The target is ADP-ribosyl-(dinitrogen reductase) hydrolase from Betaproteobacteria, or possibly one domain of it.

Target sequence: MAGKTPPVTESEIVQYFANRTGKDLIDTRAQHLTNPLTRWFIAETDFGRNLKVAYMPTNSGIVIKSAYDPNATELRIYKKVGLP

Starting nanobody, numbered sequentially along the chain: QVQLVESGGGSVQAGGSLRLSCAASGRTDSINYMAWFRQAPGKERENVAVIEWSGGSAYYAESVKGRFTISRDNAKNTVYLQMNSLKPEDTAVYYCAAIILRYPRGDLHINADYWGQGTQVTVSS

Co-folded model of the target and the binder:
Amino acid sequence: MAGKTPPVTESEIVQYFANRTGKDLIDTRAQHLTNPLTRWFIAETDFGRNLKVAYMPTNSGIVIKSAYDPNATELRIYKKVGLP
Amino acid sequence: QVQLVESGGGSVQAGGSLRLSCAASGRTDSINYMAWFRQAPGKERENVAVIEWSGGSAYYAESVKGRFTISRDNAKNTVYLQMNSLKPEDTAVYYCAAIILRYPRGDLHINADYWGQGTQVTVSS
């Protein structure tokens, strides 16, 4: 039986940024080599949903490039390199 | 065009409380969120709290959860930040900002287009 994660909402993205506990990391993979560089971190929504968001900081805000539930490998990596 | 005016800053002893106000005027119907940011000397500006302009749902940075409350008075186009249990590390200039969401070419842009001039909060030990 297969489930599909629900789409990420605007309010969940706001919660994600507000709930940040670790540092953002630069995404150096080819599909995310942008100007400015895309950044990401993992944080929970207010209801415990883990999200990974790829975003580009701008002078007046941010541009959201992607947002999804991280897989177990991504969570493990972030615990090693993103959390204090 | 949106104009934001903060007030309510000042000096307080650790453990004390302050309430900041942000009065919005102009074309406020385009605002999606109002936010408080703060900047301590030598540090980057950081988000403190965000409130939905129309719906009233509120979101907080971890460092202030349980101590700060953001709220909105619909009749006055005014947003408040109630700051309780203040600590010396809360010392900063606090800014109000209006946040607008746009989807040019399909990507979500979250922009803080309008800022107040800031109000100083100083918490002494």

All structures and outcomes here are computed predictions, and none has been tested experimentally.

What happens when the binder takes Y33V and N111Y together? Y33 in CDR1 rests against the target's helical V14, while N111 in CDR3 only grazes target T58, S60, G61 and I62. The result is a large predicted loss, and the starting design remains the baseline. The variant cannot be placed reliably on the target. Valine may be too short to cover V14, or tyrosine too bulky at 111.

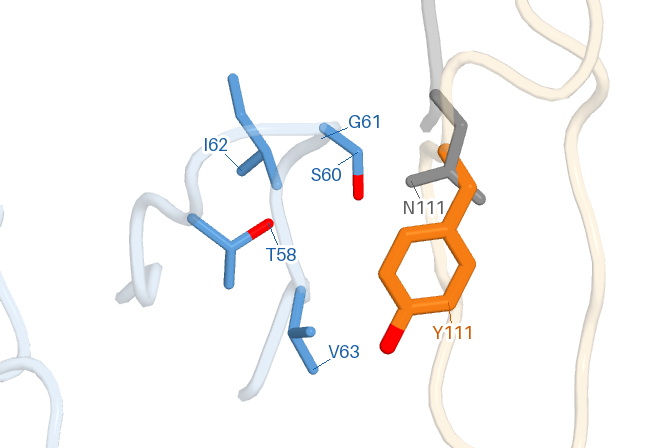
N111Y beside target T58 and S60 to V63, with the old side chain gray, the new one orange and the target blue. These views use one predicted model apiece and draw its polar contacts as dashes; the text counts only contacts that most of the models share.

How does the binder fare with Y103D and L108Y, both in CDR3? Y103 touches and hydrogen-bonds to target E10, and L108 lies against the target's strand residue I64, pairing with its backbone. Predicted affinity falls sharply. No dependable binding geometry emerges. Aspartate could repel E10, though the larger residue at 108 may also contribute.

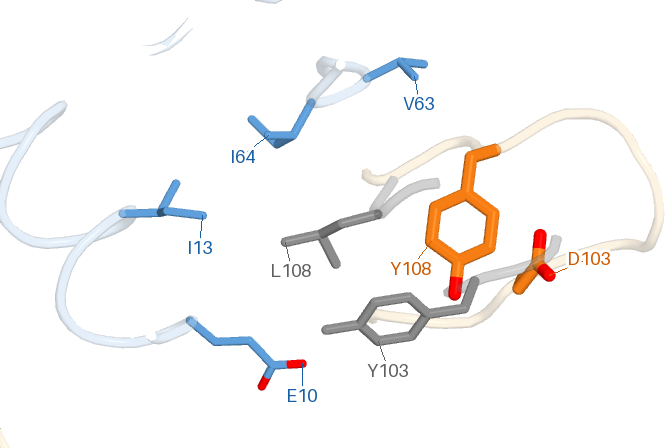
L108Y and Y103D overlaid on the baseline pose, near target E10, I13, V63 and I64.

What does D107N do alone? D107 in CDR3 forms a salt bridge with the target's K65. The substitution is computed to be unfavorable. Asparagine only brushes target V63, I64 and K65. Because it keeps aspartate's shape but lacks its charge, the missing salt bridge is the likely cause.

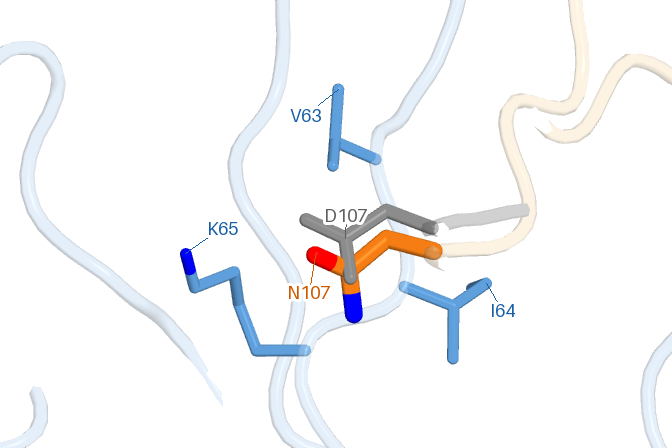
D107N beside target V63, I64 and K65.

What follows from combining Y59A with L101K? Y59 in CDR2 covers target V14 and Q15, and L101 in CDR3 leans on target E10. Predicted affinity drops steeply, and the model finds no convincing complex. Alanine removes a ring from the helix surface, which may outweigh any attraction between the lysine and E10, but the two effects cannot be separated.

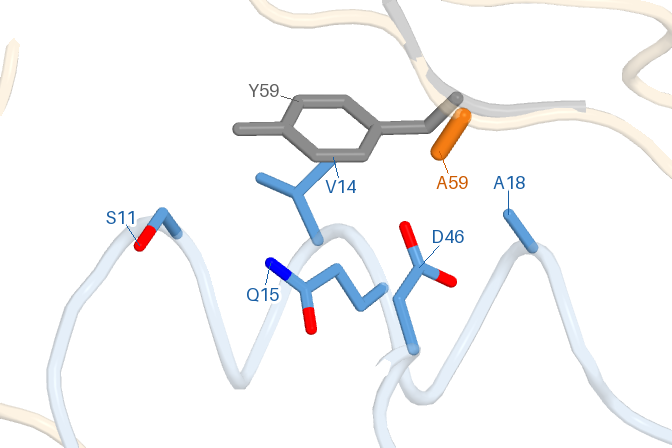
Y59A overlaid on the baseline pose, with target S11, V14, Q15, A18 and D46.

What is the effect of D29F with E52D? D29 in CDR1 has no persistent contact with the target, and E52 in CDR2 just reaches target S11. The pair gives a predicted loss. Neither new residue holds a contact, and so small a change at the interface does not readily explain the result.

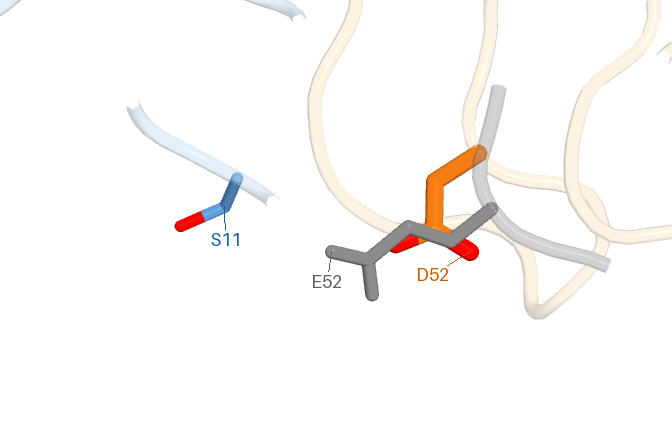
E52D near target S11.

How do Y33K and D107R affect the complex? The binder's Y33 sits against target V14, and its D107 pairs with target K65. Together they are computed to be strongly unfavorable, leaving the binding position uncertain. Both are plausible causes: lysine brings charge to a nonpolar contact, and arginine puts like charges where there was a salt bridge.

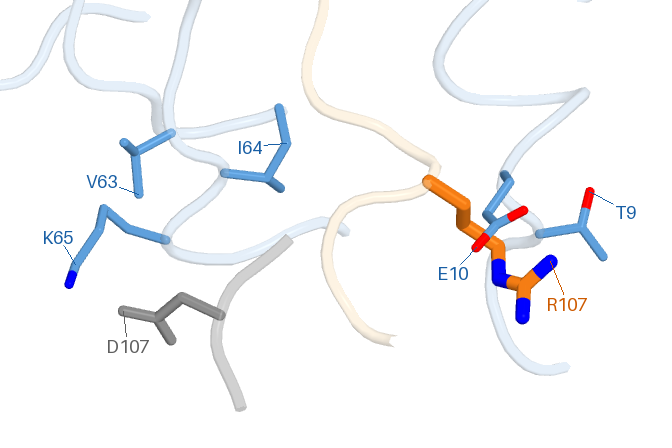
D107R overlaid on the baseline pose, near target T9, E10, V63, I64 and K65.

And Y103F by itself? The binder's Y103 meets target E10 through both side-chain packing and a hydrogen bond. The predicted loss is large, and the variant has no well-defined place on the target. Only a hydroxyl is removed, which suggests that its hydrogen bond to the glutamate is an important anchor.

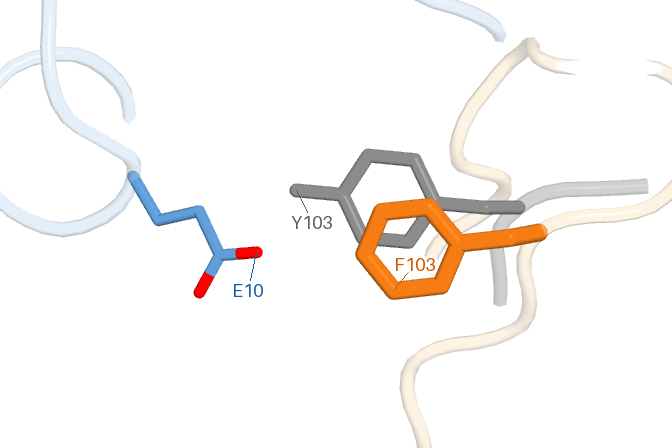
Y103F overlaid on the baseline pose, with target E10.

What comes of I110F? I110 in CDR3 pairs with the backbone of target I62 and nestles against I62 and I64. Predicted affinity rises, and this variant becomes the baseline. F110 keeps the backbone bond and the I64 contact, and now reaches I13 and V14 on the target helix. The larger ring probably fills the hydrophobic space between helix and strand more completely.

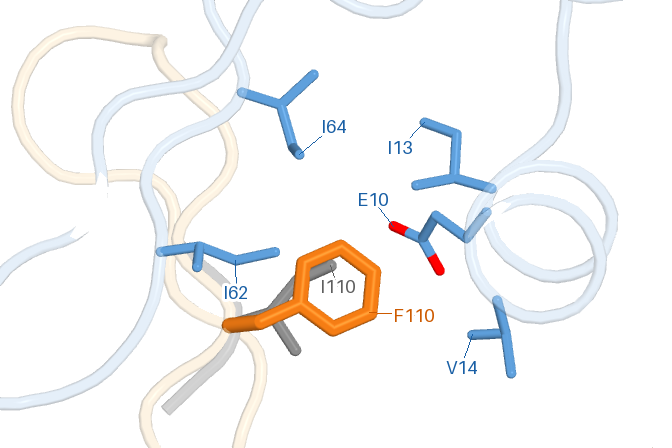
I110F among target E10, I13, V14, I62 and I64.

How does the new baseline respond to E52Q and L108W? The binder's E52 grazes target S11, while L108 meets target I64 with both side chain and backbone. Predicted affinity falls a long way. Q52 has no lasting contact, but W108 keeps the backbone bond and touches target T9, E10, I13 and I64. The contacts do not explain the result, and they show that touching more of the target need not improve the prediction.

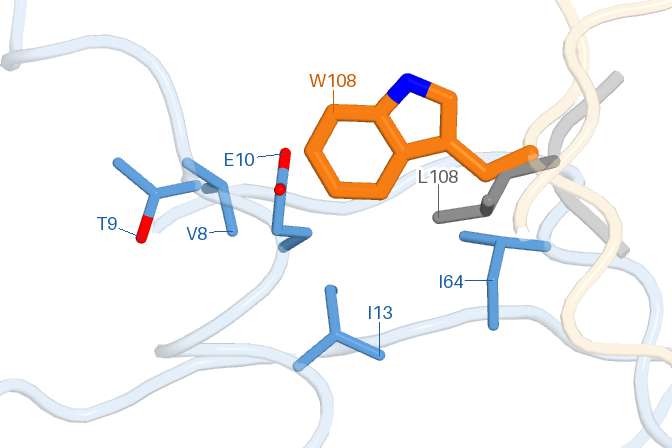
L108W with target V8, T9, E10, I13 and I64.

What about Y103W with H109T? The binder's Y103 hydrogen-bonds to target E10, and H109 in CDR3 lies against target V63. This combination brings a large predicted loss, with no trustworthy placement. Tryptophan lacks the hydroxyl, as phenylalanine did, which could be enough to account for it. The effect of threonine remains unknown.

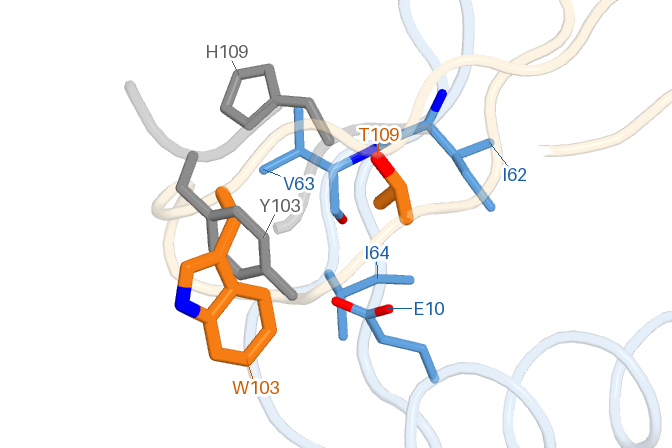
Y103W and H109T overlaid on the baseline pose, near target E10, I62, V63 and I64.

Where do E52S and D107Y lead? The binder's E52 is at the edge of target S11, and D107 now touches target V63 as well as bridging to K65. The variant is computed to be unfavorable. S52 makes no regular contact, and Y107 lies along target K65 without a salt bridge. As with D107N, losing the charge is a likely contributor.

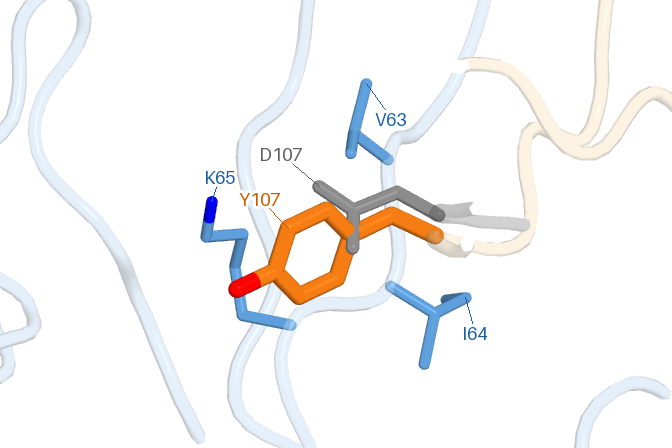
D107Y beside target V63, I64 and K65.

What happens when D29F is paired with H109M? The binder's D29 has no stable target contact, and H109 touches target V63. There is a predicted gain, and both substitutions enter the baseline. M109 stretches across target S60, G61 and V63, while binder N111 gains a hydrogen bond to the backbone of S60 and binder D113 also bonds to that residue. Flexible methionine may seat CDR3 more snugly along the strand. F29 still makes no steady contact, but an indirect contribution cannot be excluded.

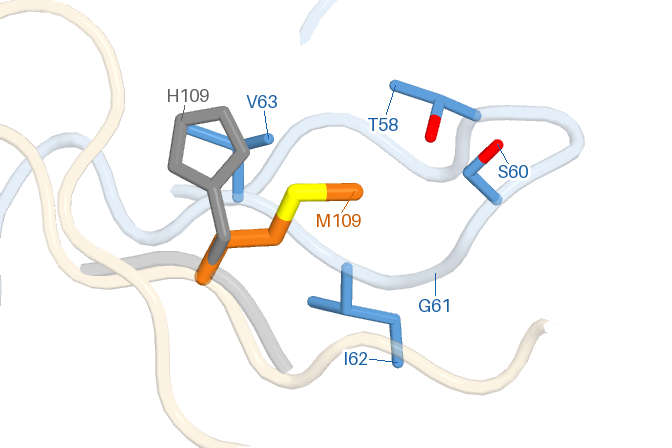
H109M with target T58, S60, G61, I62 and V63.

How do V50F and A112L change things? V50 in CDR2 touches target V14, and A112 in CDR3 forms a backbone hydrogen bond with target S60. The pair is computed to be favorable and is carried forward. F50 covers target V14 and A18, L112 keeps the backbone bond and adds contact with target G61, and binder L108 now also meets target E10. Both larger side chains plausibly bury more nonpolar surface, though neither can be credited alone.

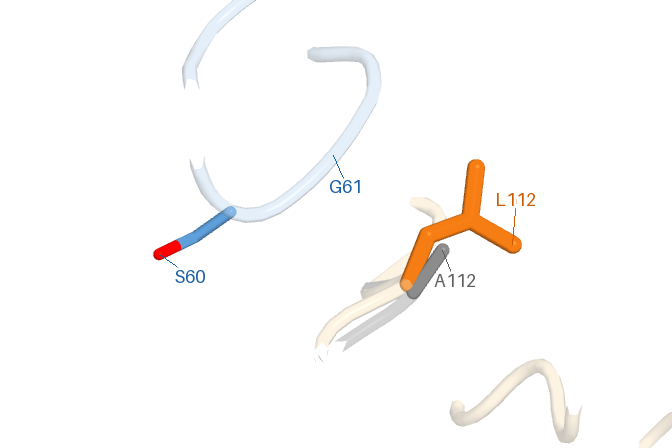
A112L beside target S60 and G61.

What results from E52R with L108S? The binder's E52 lightly contacts target S11, while L108 lies against target E10 and I64 and pairs with the I64 backbone. Predicted affinity drops sharply, and the model cannot settle on a complex. Serine gives up leucine's nonpolar packing, and arginine reverses the charge at 52, so either could be responsible.

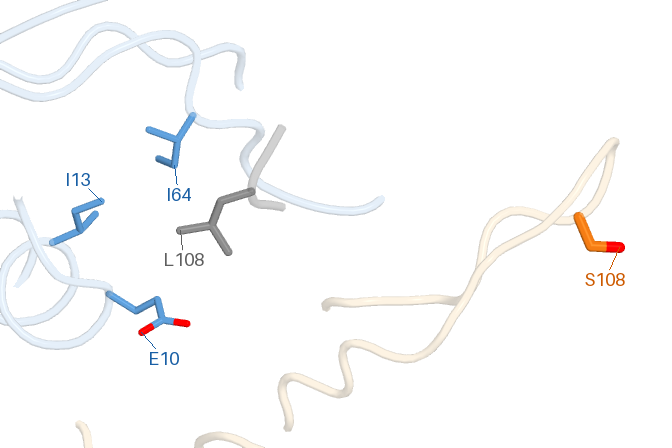
L108S overlaid on the baseline pose, near target E10, I13 and I64.

How does the baseline take D107A and L112F? The binder's D107 contacts target V63 and bridges to K65, while L112 bonds to the target's S60 backbone and touches G61. A large predicted loss follows. A107 only skims target V63 and I64, and F112 keeps its backbone bond but shifts to target I62. Binder L108 loses its E10 contact and D113 its bond to S60. The missing salt bridge probably matters, and the ring at 112 may also displace the loop.

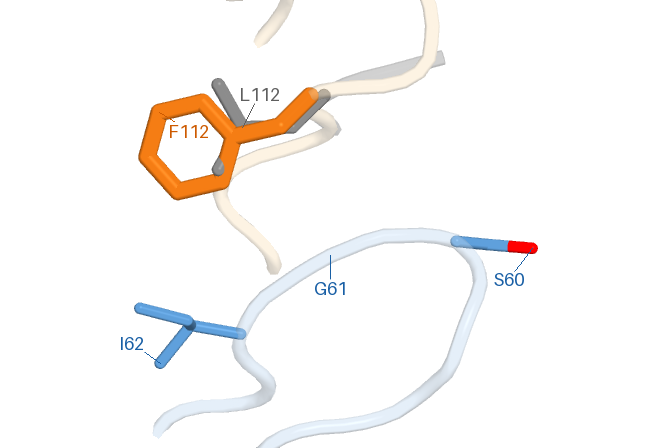
L112F with target S60, G61 and I62.

What do D107W and F110I do together? The binder's D107 meets target V63 and K65, and F110 contacts target I13, V14 and I64 while pairing with the I62 backbone. They are computed to be very unfavorable. W107 touches K65 without a salt bridge, and I110 exchanges V14 for target F17. Binder N47, F50 and I99 pick up target A18, Q15 and V14 respectively, but F50 leaves A18 and Y59 leaves V14 and Q15. The binder appears to shift, having given up both a charge and a ring that earlier variants favored.

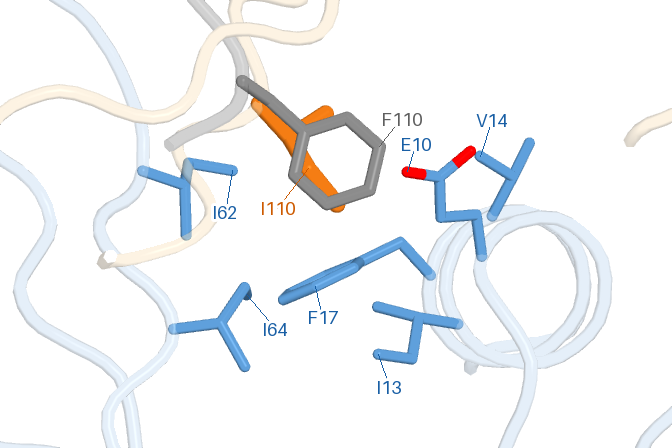
F110I among target E10, I13, V14, F17, I62 and I64.

What is the outcome of Y33L with Y59K? Both binder tyrosines rest on target V14, and Y59 also meets Q15. Predicted affinity falls heavily, so the baseline stands. L33 still touches V14, whereas K59 moves to target A18 and forms a salt bridge with target D46. The binder's framework K65 loses its hydrogen bond to target N19, and F110 loses contact with target I64. The new charge pair apparently cannot make up for the lost aromatic packing and these changes.

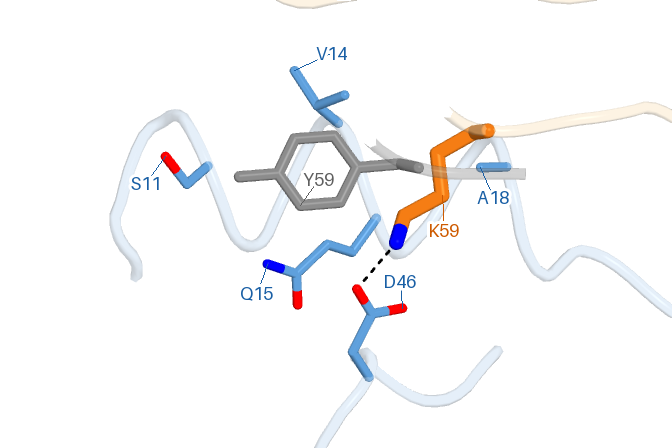
Y59K with target S11, V14, Q15, A18 and D46.

The best design carries D29F, V50F, H109M, I110F and A112L. It shows a large predicted gain over the start, with a confidently modelled interface.

Final sequence: QVQLVESGGGSVQAGGSLRLSCAASGRTFSINYMAWFRQAPGKERENVAFIEWSGGSAYYAESVKGRFTISRDNAKNTVYLQMNSLKPEDTAVYYCAAIILRYPRGDLMFNLDYWGQGTQVTVSS

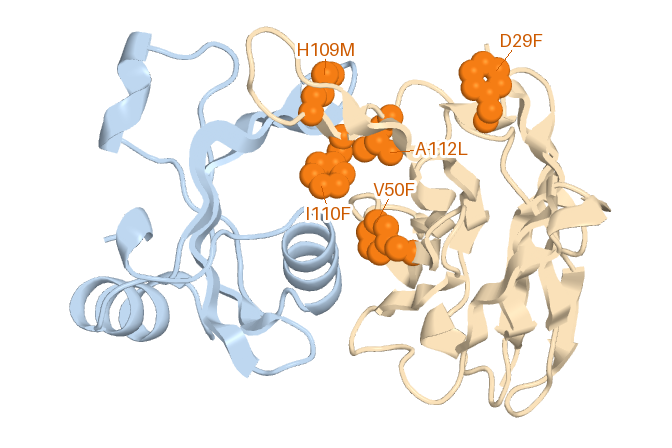
The whole final complex, with the target pale blue, the binder pale orange and side chains that differ from the start as orange spheres.

Against this target, the predictions favor a CDR3 that runs along the exposed strand, with the backbones of binder residues 108, 110 and 112 bonded to target I64, I62 and S60. Single substitutions give the firmest guidance on side chains: tyrosine at 103 to hydrogen-bond with target E10, a negative charge at 107 for target K65, and phenylalanine at 110 to fill the space by target I13, V14 and I64.

Paired substitutions give more tentative support to methionine at 109 and leucine at 108 and 112, with N111 and D113 bonding to target S60. They also favor aromatic residues at binder positions 33, 50 and 59, covering the target helix around V14, Q15 and A18. The predictions argue against removing the hydroxyl at 103, neutralizing or reversing the charge at 107, and replacing the helix-facing tyrosines with small or charged residues. Extra bulk calls for care too, since variants with aromatic residues at 108 or 112 show predicted losses, as does every variant that replaces E52, although none of those changes is tested alone.